# Recognition of Phosphopantetheine Adenylyltransferase by a Nanobody

The target was bacterial phosphopantetheine adenylyltransferase, an enzyme of coenzyme A biosynthesis.

Target sequence: MKRAVKAIYPGSFDPITNGHIYIAERAASIFDEVRVSVLVNSQKRSTFSVDERCSMAREALSYLPNVTVGHFQGLLVDYLRCEESRVIIRGLRAMSDFEYEFQMALMNRQLAPEIETFFIVTDPQYSYISSSVIRDIFQFGGSVHDVVPPGVFRRLRERFPPQTPQTPQRNPAGEQRKTEGGAP

Starting nanobody (VHH): QVQLVESGGGSVQAGGSLRLSCAASGVLLDILTMGWFRQAPGKQREFVAAIYIDNGRTYYADSVKGRFTITRDNAKNTMYLQMDSLKPEDTAVYYCNAVQRLGLPQVEQYWGQGTQVTVSS

Modelled complex:
């Protein structure tokens, strides 16, 4: 009898993107269970609430029968122990991600030697996709239809409804007023 | 497009067995999973079992674990659900399901017409 392997895929998912779905799908085909786990960070303002982020993730991942969605606060390794899991899943988009992710994997192993981090390399077409880039592109009026699930796109429109047309390009001699696309 | 046709439904007494079949045809590239869902009268459709095509891993709803077995015949593109130790609570229309990636980021789900399973006490 094989023991079931439950893996935790943690992240902010603010919002979940097609890049995240790619990683979750590949993990679901490898592990017996995958729990996509939304991080709650009370010291950081998120664009979407925890409930909204979980709802978007559940909707987007509902076609995967062995994927569940949860949330957690505090140390990741404590969460894995509570979930009776020994496997952390992380996606890698580029070498610059690797340095940070390697450091975090070492720290997590120091804190919980029984826990292992598995990296899944993203598909190259998703290597430039992040939740923050998607939010920025959408707020500037750019199209994100191809990089997020339909439910996420709908919620982006609700969160950032069209209010005014893009400000016309200023002449070099005149002032140009543009709607500020803000970070967080 | 993927077309799914279920067969094998019917009536049986509690404790009996049935085997459902689902024949798949059409464009069968990039199928991620095939599986079974069921819907009892007045209830929402619920997951029963699934199989990942690339590695054969199976997954079952708790209510059927140990009683139902999903298998696939790769040569015939046919999926089966062996249902043993049937209970009246298993009475439902059973739907075959397939999940296909048509292109990133799009995933399509396909459903069969359904086959009735009735378990009498």
């Amino acid at each position: 009898m094989k023991r079931a392997v439950k893996a935790i895929y943690p992240g902010s998912f603010d919002p979940i993107t097609n890049g995240h779905i790619y990683i979750a799908e590949r993990a679901a085909s490898i592990f017996d269970e995958v729990r996509v786990s939304v991080l709650v960070n009370s010291q950081k303002r998120s664009t979407f609430s925890v409930d909204e982020r979980c709802s978007m993730a559940r909707e987007a991942l509902s076609y995967l029968p062995n994927v569940t969605v949860g949330h957690f606060q505090g140390l990741l390794v404590d969460y894995l122990r509570c979930e009776e899991s020994r496997v952390i899943i992380r996606g890698l988009r580029a070498m610059s991600d690797f340095e940070y992710e390697f450091q975090m994997a070492l720290m997590n192993r120091q804190l919980a030697p029984e826990i292992e981090t598995f990296f899944i390399v993203t598909d190259p077409q998703y290597s430039y996709i992040s939740s923050s880039v998607i939010r920025d592109i959408f707020q500037f009026g750019g199209s994100v239809h191809d990089v997020v699930p339909p439910g996420v796109f709908r919620r982006l429109r609700e969160r950032f409804p069209p209010q005014t047309p893009q400000t016309p390009q200023r002449n070099p001699a005149g002032e140009q007023r543009k709607t500020e696309g803000g970070a967080p | 497009q993927v077309q799914l046709v279920e067969s094998g439904g019917g009536s049986v007494q509690a404790g009996g067995s049935l085997r459902l079949s689902c024949a798949a045809s059409g464009v069968l590239l990039d199928i991620l999973t095939m599986g079974w869902f069921r819907q009892a009268p007045g209830k929402q459709r619920e997951f029963v079992a699934a199989i990942y095509i690339d590695n054969g891993r199976t997954y079952y709803a708790d209510s059927v674990k140990g009683r139902f077995t999903i298998t696939r015949d790769n040569a015939k593109n046919t999926m089966y659900l062996q249902m043993d130790s049937l209970k009246p609570e298993d009475t439902a229309v059973y739907y075959c399901n397939a999940v296909q990636r048509l292109g990133l980021p799009q995933v399509e789900q396909y459903w069969g017409q359904g086959t009735q399973v009735t378990v009498s006490s």

The site on the target combined helical residues, including Asn18, Glu25, Ala28 to Ile30 and Tyr126, with loops bearing Phe31, Asp32 and Tyr63 to Asn66. The binder approached it with its complementarity-determining regions (CDRs) and framework residue Phe47. Numbering runs sequentially along each chain and follows no antibody scheme.

All structures and effects described here came from computational prediction, and none was measured. Each candidate was made from, and compared with, the best design so far, called the template.

## Val107→Phe

Val107→Phe had essentially no predicted effect on binding to the target. In CDR3, valine rested against target Tyr63, and phenylalanine did the same, while binder Pro105 gained contact with target Pro149. The aromatic ring apparently fitted but offered no advantage over a small branched side chain, and valine was retained.

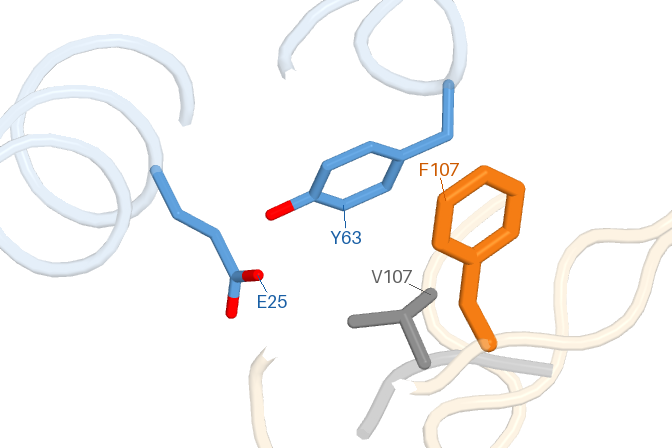
Val107→Phe beside target Glu25 and Tyr63, with the old side chain in gray, the new one in orange and target residues in blue. Only one of the repeated predictions is pictured each time, with dashes for its possible hydrogen bonds; only those that persist from model to model count as bonds in the text.

## Leu32→Ile

According to the prediction, the Leu32→Ile candidate bound much as the template did. Leucine in CDR1 lay against target Glu25 and Tyr63, which isoleucine only grazed. Elsewhere, binder Tyr52 met target Leu64 and binder Tyr59 formed a hydrogen bond to target Asn66, perhaps offsetting the looser fit. The template was unchanged.

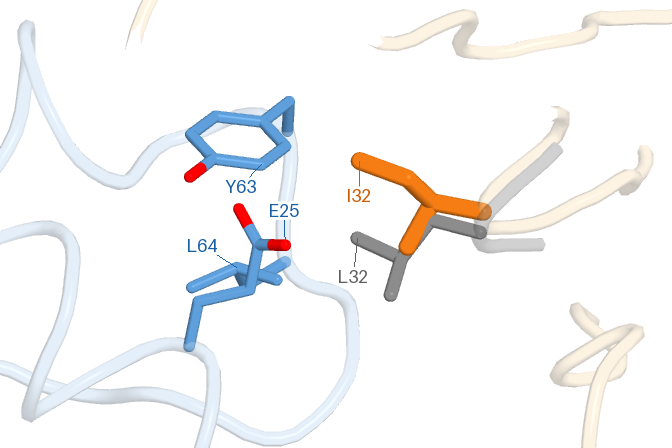
Leu32→Ile with target Glu25, Tyr63 and Leu64.

## Tyr52→Leu/Asn55→Tyr/Arg57→Met

Carrying Tyr52→Leu/Asn55→Tyr/Arg57→Met, the binder was severely impaired in predicted binding relative to the template. In the template's CDR2, Tyr52 had hydrogen-bonded to target Asn66, Asn55 to the backbone of target Ser29, and Arg57 to that of target Ile30. Arg57 had also formed a salt bridge with target Asp32.

The candidate could not be placed reliably on the target and was dropped. Loss of this polar network was a plausible cause, although no individual mutation could be blamed.

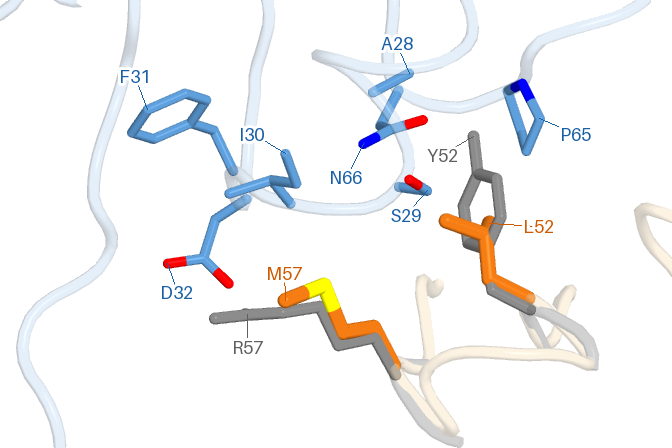
Tyr52→Leu and Arg57→Met, superposed on the template's pose, with target Ala28 to Asp32, Pro65 and Asn66.

## Asn55→Ser

After Asn55→Ser, the binder was expected to hold the target about as tightly as the template did. The shorter CDR2 side chain lost the hydrogen bond to the backbone of target Ser29 and scarcely reached that residue. Binder Tyr52 gained contact with target Leu64, and binder Tyr59 a hydrogen bond to target Asn66. The lost bond thus seemed dispensable or readily compensated. Asparagine stayed.

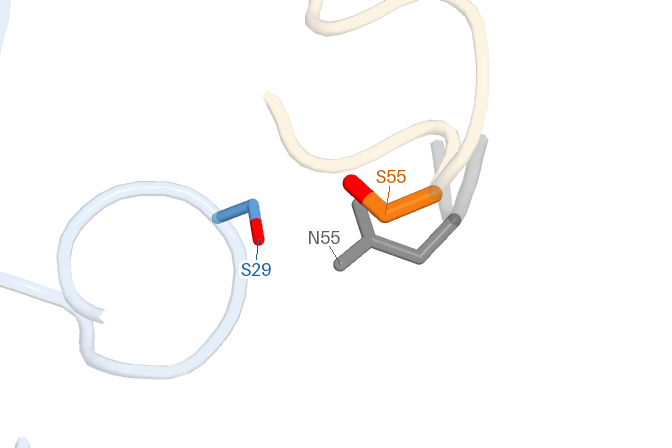
Asn55→Ser beside target Ser29.

## Tyr59→Thr

Tyr59→Thr was computed to be favorable for binding. Threonine preserved this CDR2 position's contacts with target Pro65 and Asn66. Binder Pro105 gained contact with target Pro149, while binder Asp62 came near target Glu33, a potentially repulsive pairing. A smaller side chain may have let the binder settle better against the loop, but the contacts gave no clear explanation. This candidate became the template.

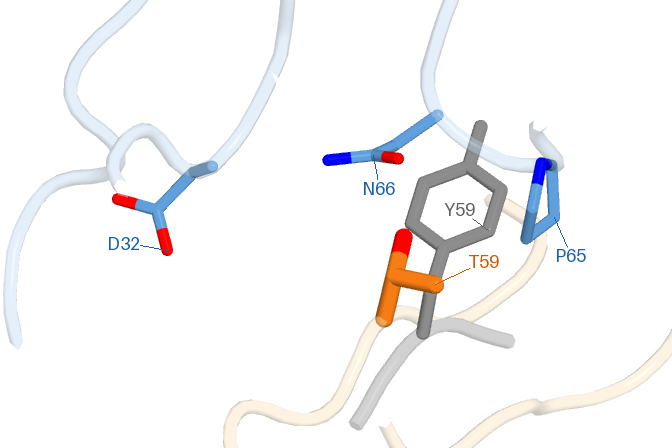
Tyr59→Thr with target Asp32, Pro65 and Asn66.

## Tyr52→Phe

The prediction had the Tyr52→Phe candidate binding about as well as the template. Removing the hydroxyl abolished the hydrogen bond to target Asn66, yet the CDR2 ring still touched that residue and stayed against target Ala28 and Ser29. This suggested that the ring's packing mattered more than its polar tip. Tyrosine was kept.

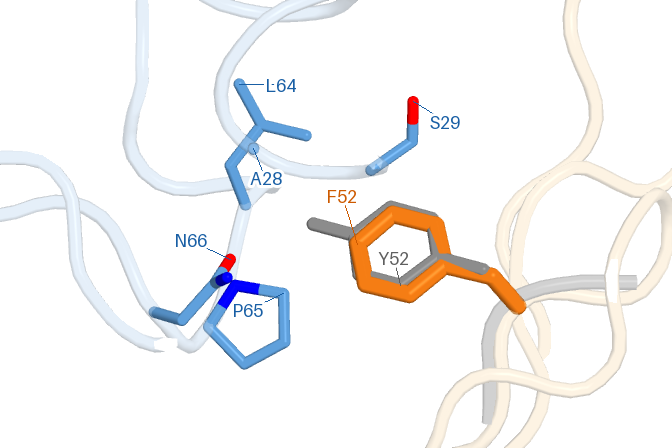
Tyr52→Phe among target Ala28, Ser29 and Leu64 to Asn66.

## Pro105→Leu

With Pro105→Leu, the binder was impaired in modelled binding relative to the template. Proline in CDR3 had contacted target Asn18 and Pro149. Leucine kept Asn18, lost Pro149 and reached target Ile21, Tyr22 and Tyr126. Broader contact therefore brought no benefit, possibly because proline's constrained backbone had held the loop in a suitable shape. The mutation was not adopted.

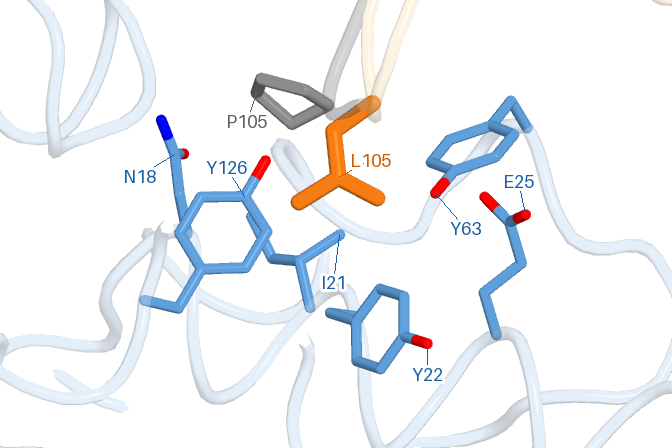
Pro105→Leu, with the template superposed on the candidate's pose, near target Asn18, Ile21, Tyr22 and Tyr126.

## Leu32→Thr/Arg101→Tyr/Leu104→Pro

After Leu32→Thr/Arg101→Tyr/Leu104→Pro, the binder's predicted hold on the target was far looser than the template's. Binder Leu32 had lain against target Glu25 and Tyr63. In CDR3, Arg101 had formed a salt bridge with target Glu25, and Leu104 had touched target Tyr22 and Tyr126. No trustworthy arrangement of the new complex emerged, so the effects of lost charge and altered packing could not be separated. The template stood.

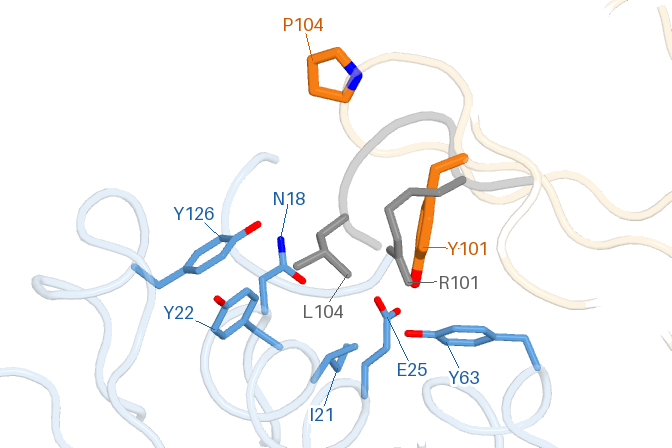
Leu104→Pro and Arg101→Tyr, superposed on the template's pose, with target Tyr22, Glu25, Tyr63 and Tyr126.

## Pro105→Phe

Pro105→Phe was unfavorable for predicted binding. The CDR3 position stayed against target Asn18 but exchanged target Pro149 for Tyr126 and Asp146, and neighboring binder Leu104 lost contact with target Tyr22. As with leucine, a larger residue lacking proline's backbone constraint appeared to disturb the seating of the loop. Proline remained.

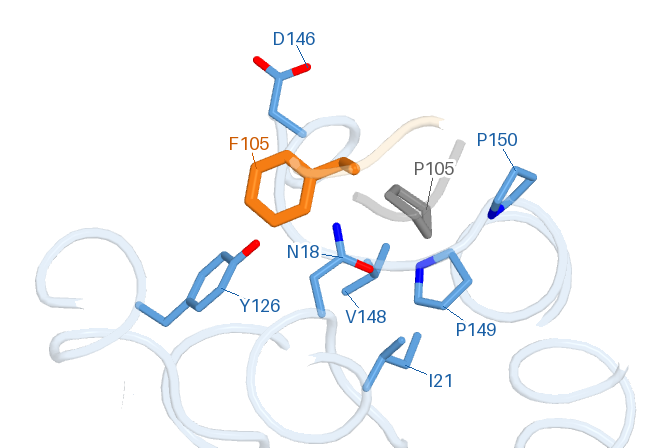
Pro105→Phe with target Asn18, Tyr126, Asp146 and Pro149.

## Arg101→Tyr

According to the prediction, the Arg101→Tyr candidate bound far worse than the template. Neutral tyrosine could not reproduce the CDR3 arginine's salt bridge with target Glu25, and the binder's position became uncertain. The charge pair probably served as an anchor, although a poor fit of the rigid ring may have contributed. This mutation alone could have accounted for the earlier loss with Leu32→Thr/Arg101→Tyr/Leu104→Pro. Arginine was retained.

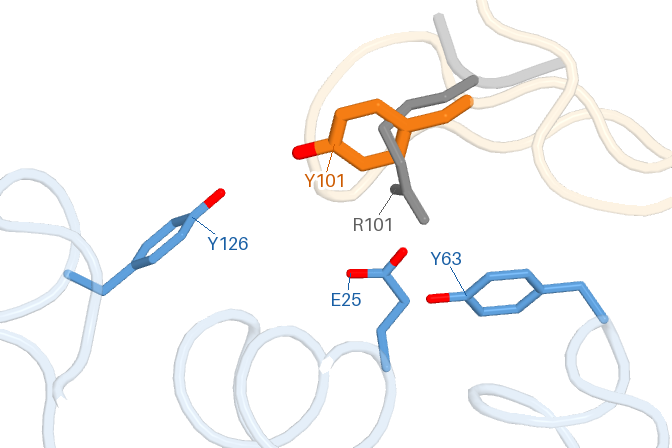
Arg101→Tyr with target Glu25, Tyr63 and Tyr126.

## Leu32→Glu/Leu104→Ile/Pro105→Ala

Carrying Leu32→Glu/Leu104→Ile/Pro105→Ala, the binder fell far below the template in computed binding. Binder Leu32 had contacted target Glu25 and Tyr63, while binder Leu104 and Pro105 had covered target Tyr22, Tyr126, Asn18 and Pro149. The new contacts could not be assigned with confidence. Glutamate may have been repelled by target Glu25, and alanine may have loosened CDR3, but none of these mutations was examined alone. The candidate was set aside.

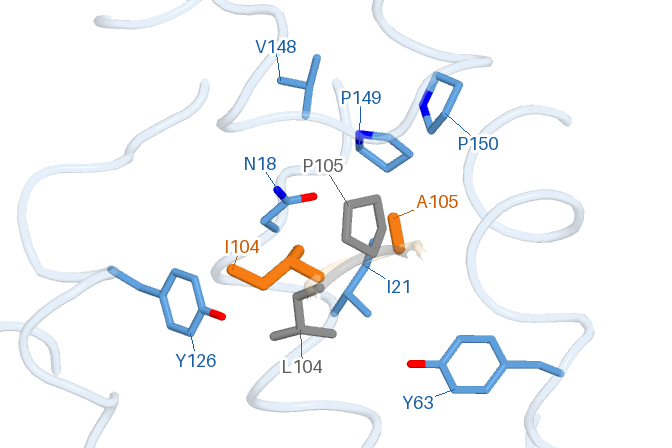
Leu104→Ile and Pro105→Ala, superposed on the template's pose, with target Asn18, Ile21, Tyr126 and Pro149.

## Val99→Ile

After Val99→Ile, the binder was predicted to hold the target more loosely than the template did. Both residues leaned on target Tyr63 from CDR3, so the contacts did not explain the difference. There may have been little room for the added carbon. Valine was kept.

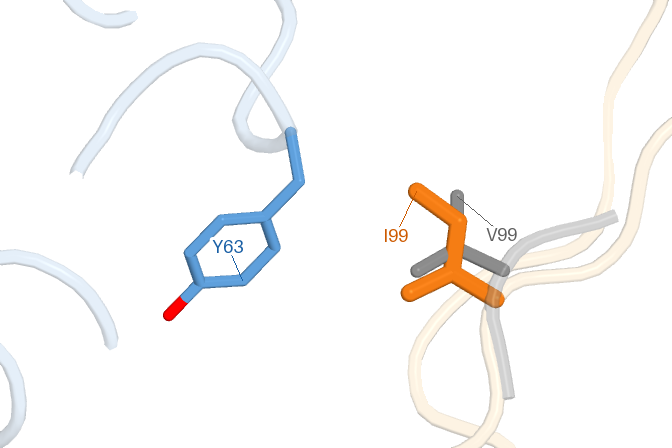
Val99→Ile beside target Tyr63.

## Arg57→His

Arg57→His was strongly favorable for modelled binding. In CDR2, arginine had lain along target Ile30 and Phe31, hydrogen-bonding to the Ile30 backbone and pairing with target Asp32. Histidine gave up the salt bridge, settled against target Ser29 and hydrogen-bonded to the backbone of target Phe31.

A compact polar ring may have suited this junction of helix and loop better than a long, flexible side chain, which costs more entropy to immobilize. The candidate, now bearing both Thr59 and His57, became the template.

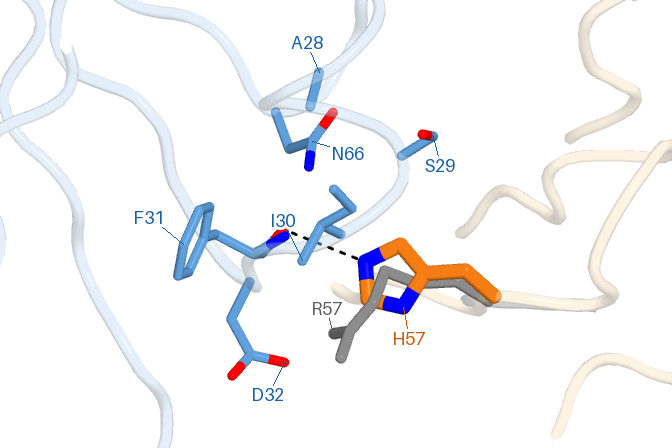
Arg57→His with target Ala28 to Asp32 and Asn66.

## Val99→His/Arg101→Tyr/Pro105→Gly

In the prediction, the Val99→His/Arg101→Tyr/Pro105→Gly candidate bound far worse than the template. In CDR3, Val99 had touched target Tyr63, Arg101 had paired with target Glu25 and hydrogen-bonded to Tyr63, and Pro105 had met target Asn18 and Pro149. No dependable binding geometry was found. Each position had already proved sensitive, and Arg101→Tyr had been very damaging alone, so the share of the other mutations remained unknown. The template was unchanged.

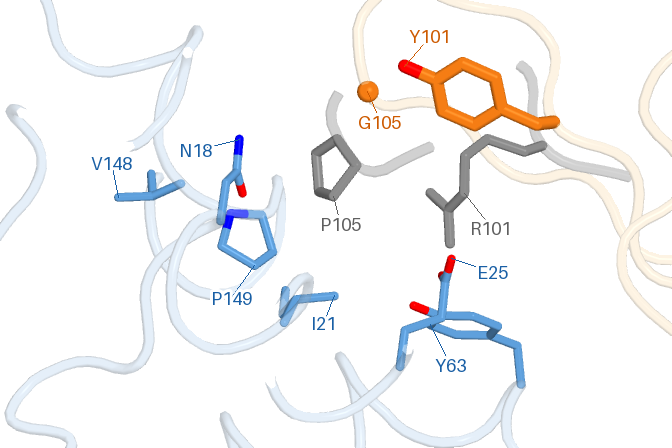
Pro105→Gly and Arg101→Tyr, superposed on the template's pose, with target Asn18, Glu25, Tyr63 and Pro149.

## Gly56→Asp

Carrying Gly56→Asp, the binder was essentially unchanged from the template in expected binding. Neither residue made lasting contact with the target, despite lying between Asn55 and His57 of CDR2. The added charge presumably stayed clear of the interface. Glycine remained.

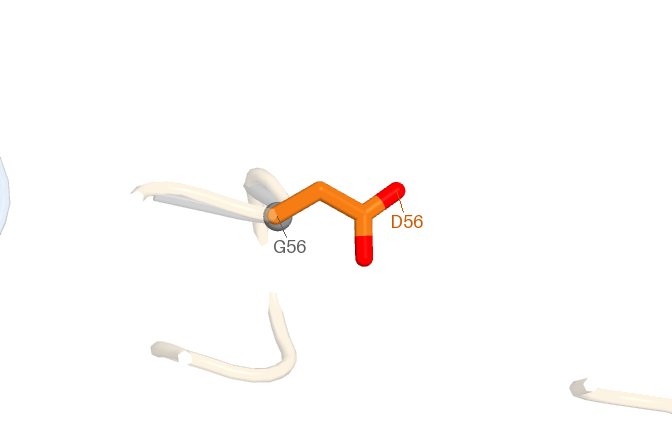
Gly56→Asp, with no target residue close enough to be drawn.

## Thr33→Ile/Leu102→Ile/Leu104→Pro

After Thr33→Ile/Leu102→Ile/Leu104→Pro, the binder was predicted to hold the target more tightly than the template did. In CDR1, Thr33 had made no persistent contact, whereas isoleucine reached target Leu64 and Pro65. In CDR3, position 102 remained without stable contact, and Pro104 only brushed target Tyr126, against which leucine had rested. Binder His57 also gained contact with target Phe31 and a hydrogen bond to the backbone of target Ala28.

The new hydrophobic packing was an attractive explanation, as was stiffening of CDR3 by proline, but no mutation could be credited individually. All were carried forward.

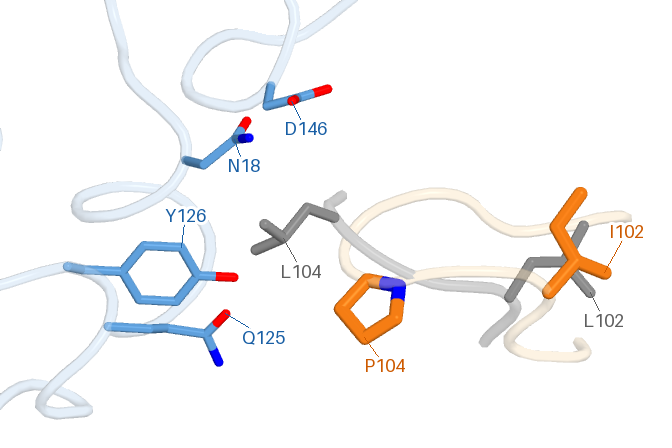
Leu104→Pro and Leu102→Ile with target Asn18, Gln125, Tyr126 and Asp146.

## Thr33→Ile/Arg57→His/Tyr59→Thr/Leu102→Ile/Leu104→Pro

The best design overall combined these mutations. Its predicted binding was far better than that of the starting nanobody, and its interface was modelled with confidence. In this complex, binder Thr59 hydrogen-bonded to the backbone of target Asp32, and binder Gln109 joined Val99 and Val107 against target Tyr63.

Final sequence: QVQLVESGGGSVQAGGSLRLSCAASGVLLDILIMGWFRQAPGKQREFVAAIYIDNGHTTYADSVKGRFTITRDNAKNTMYLQMDSLKPEDTAVYYCNAVQRIGPPQVEQYWGQGTQVTVSS

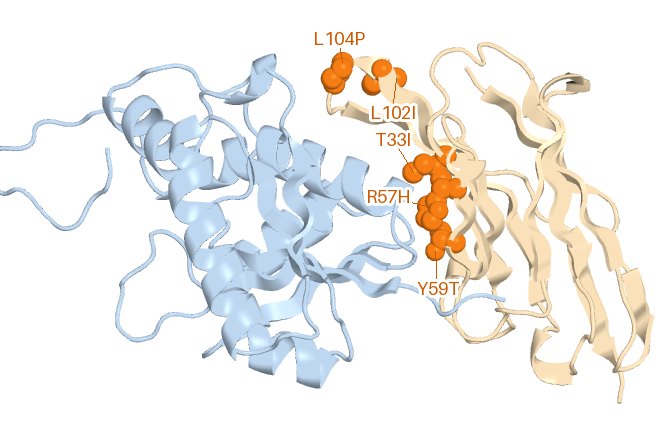
The whole final complex, with the target in pale blue, the binder in pale orange and side chains that differ from the start as orange spheres.

## What the predictions favored

Along target Ala28 to Asp32, the predictions favored compact polar residues able to bond to the backbone, namely binder His57 and Thr59. Nearby, either tyrosine or phenylalanine served at binder position 52. Target Leu64 and Pro65 suited a nonpolar surface, supplied by binder Phe47, Ala50 and Ile33, although Ile33 was assessed only together with Ile102 and Pro104.

In CDR3, the preferred residues were Arg101 opposite target Glu25, the small Val99 against target Tyr63, and Pro105 against target Asn18. Elsewhere in the binder, Ile32, Ser55, Asp56 and Phe107 were each tolerated without benefit.

The predictions disfavored tyrosine at binder position 101, extra bulk at 99 or 105, and wholesale replacement of the hydrogen-bonding residues of CDR2. Salt bridges had to be judged individually: the one to target Glu25 appeared worth preserving, whereas the one to target Asp32 could be given up for a large predicted gain.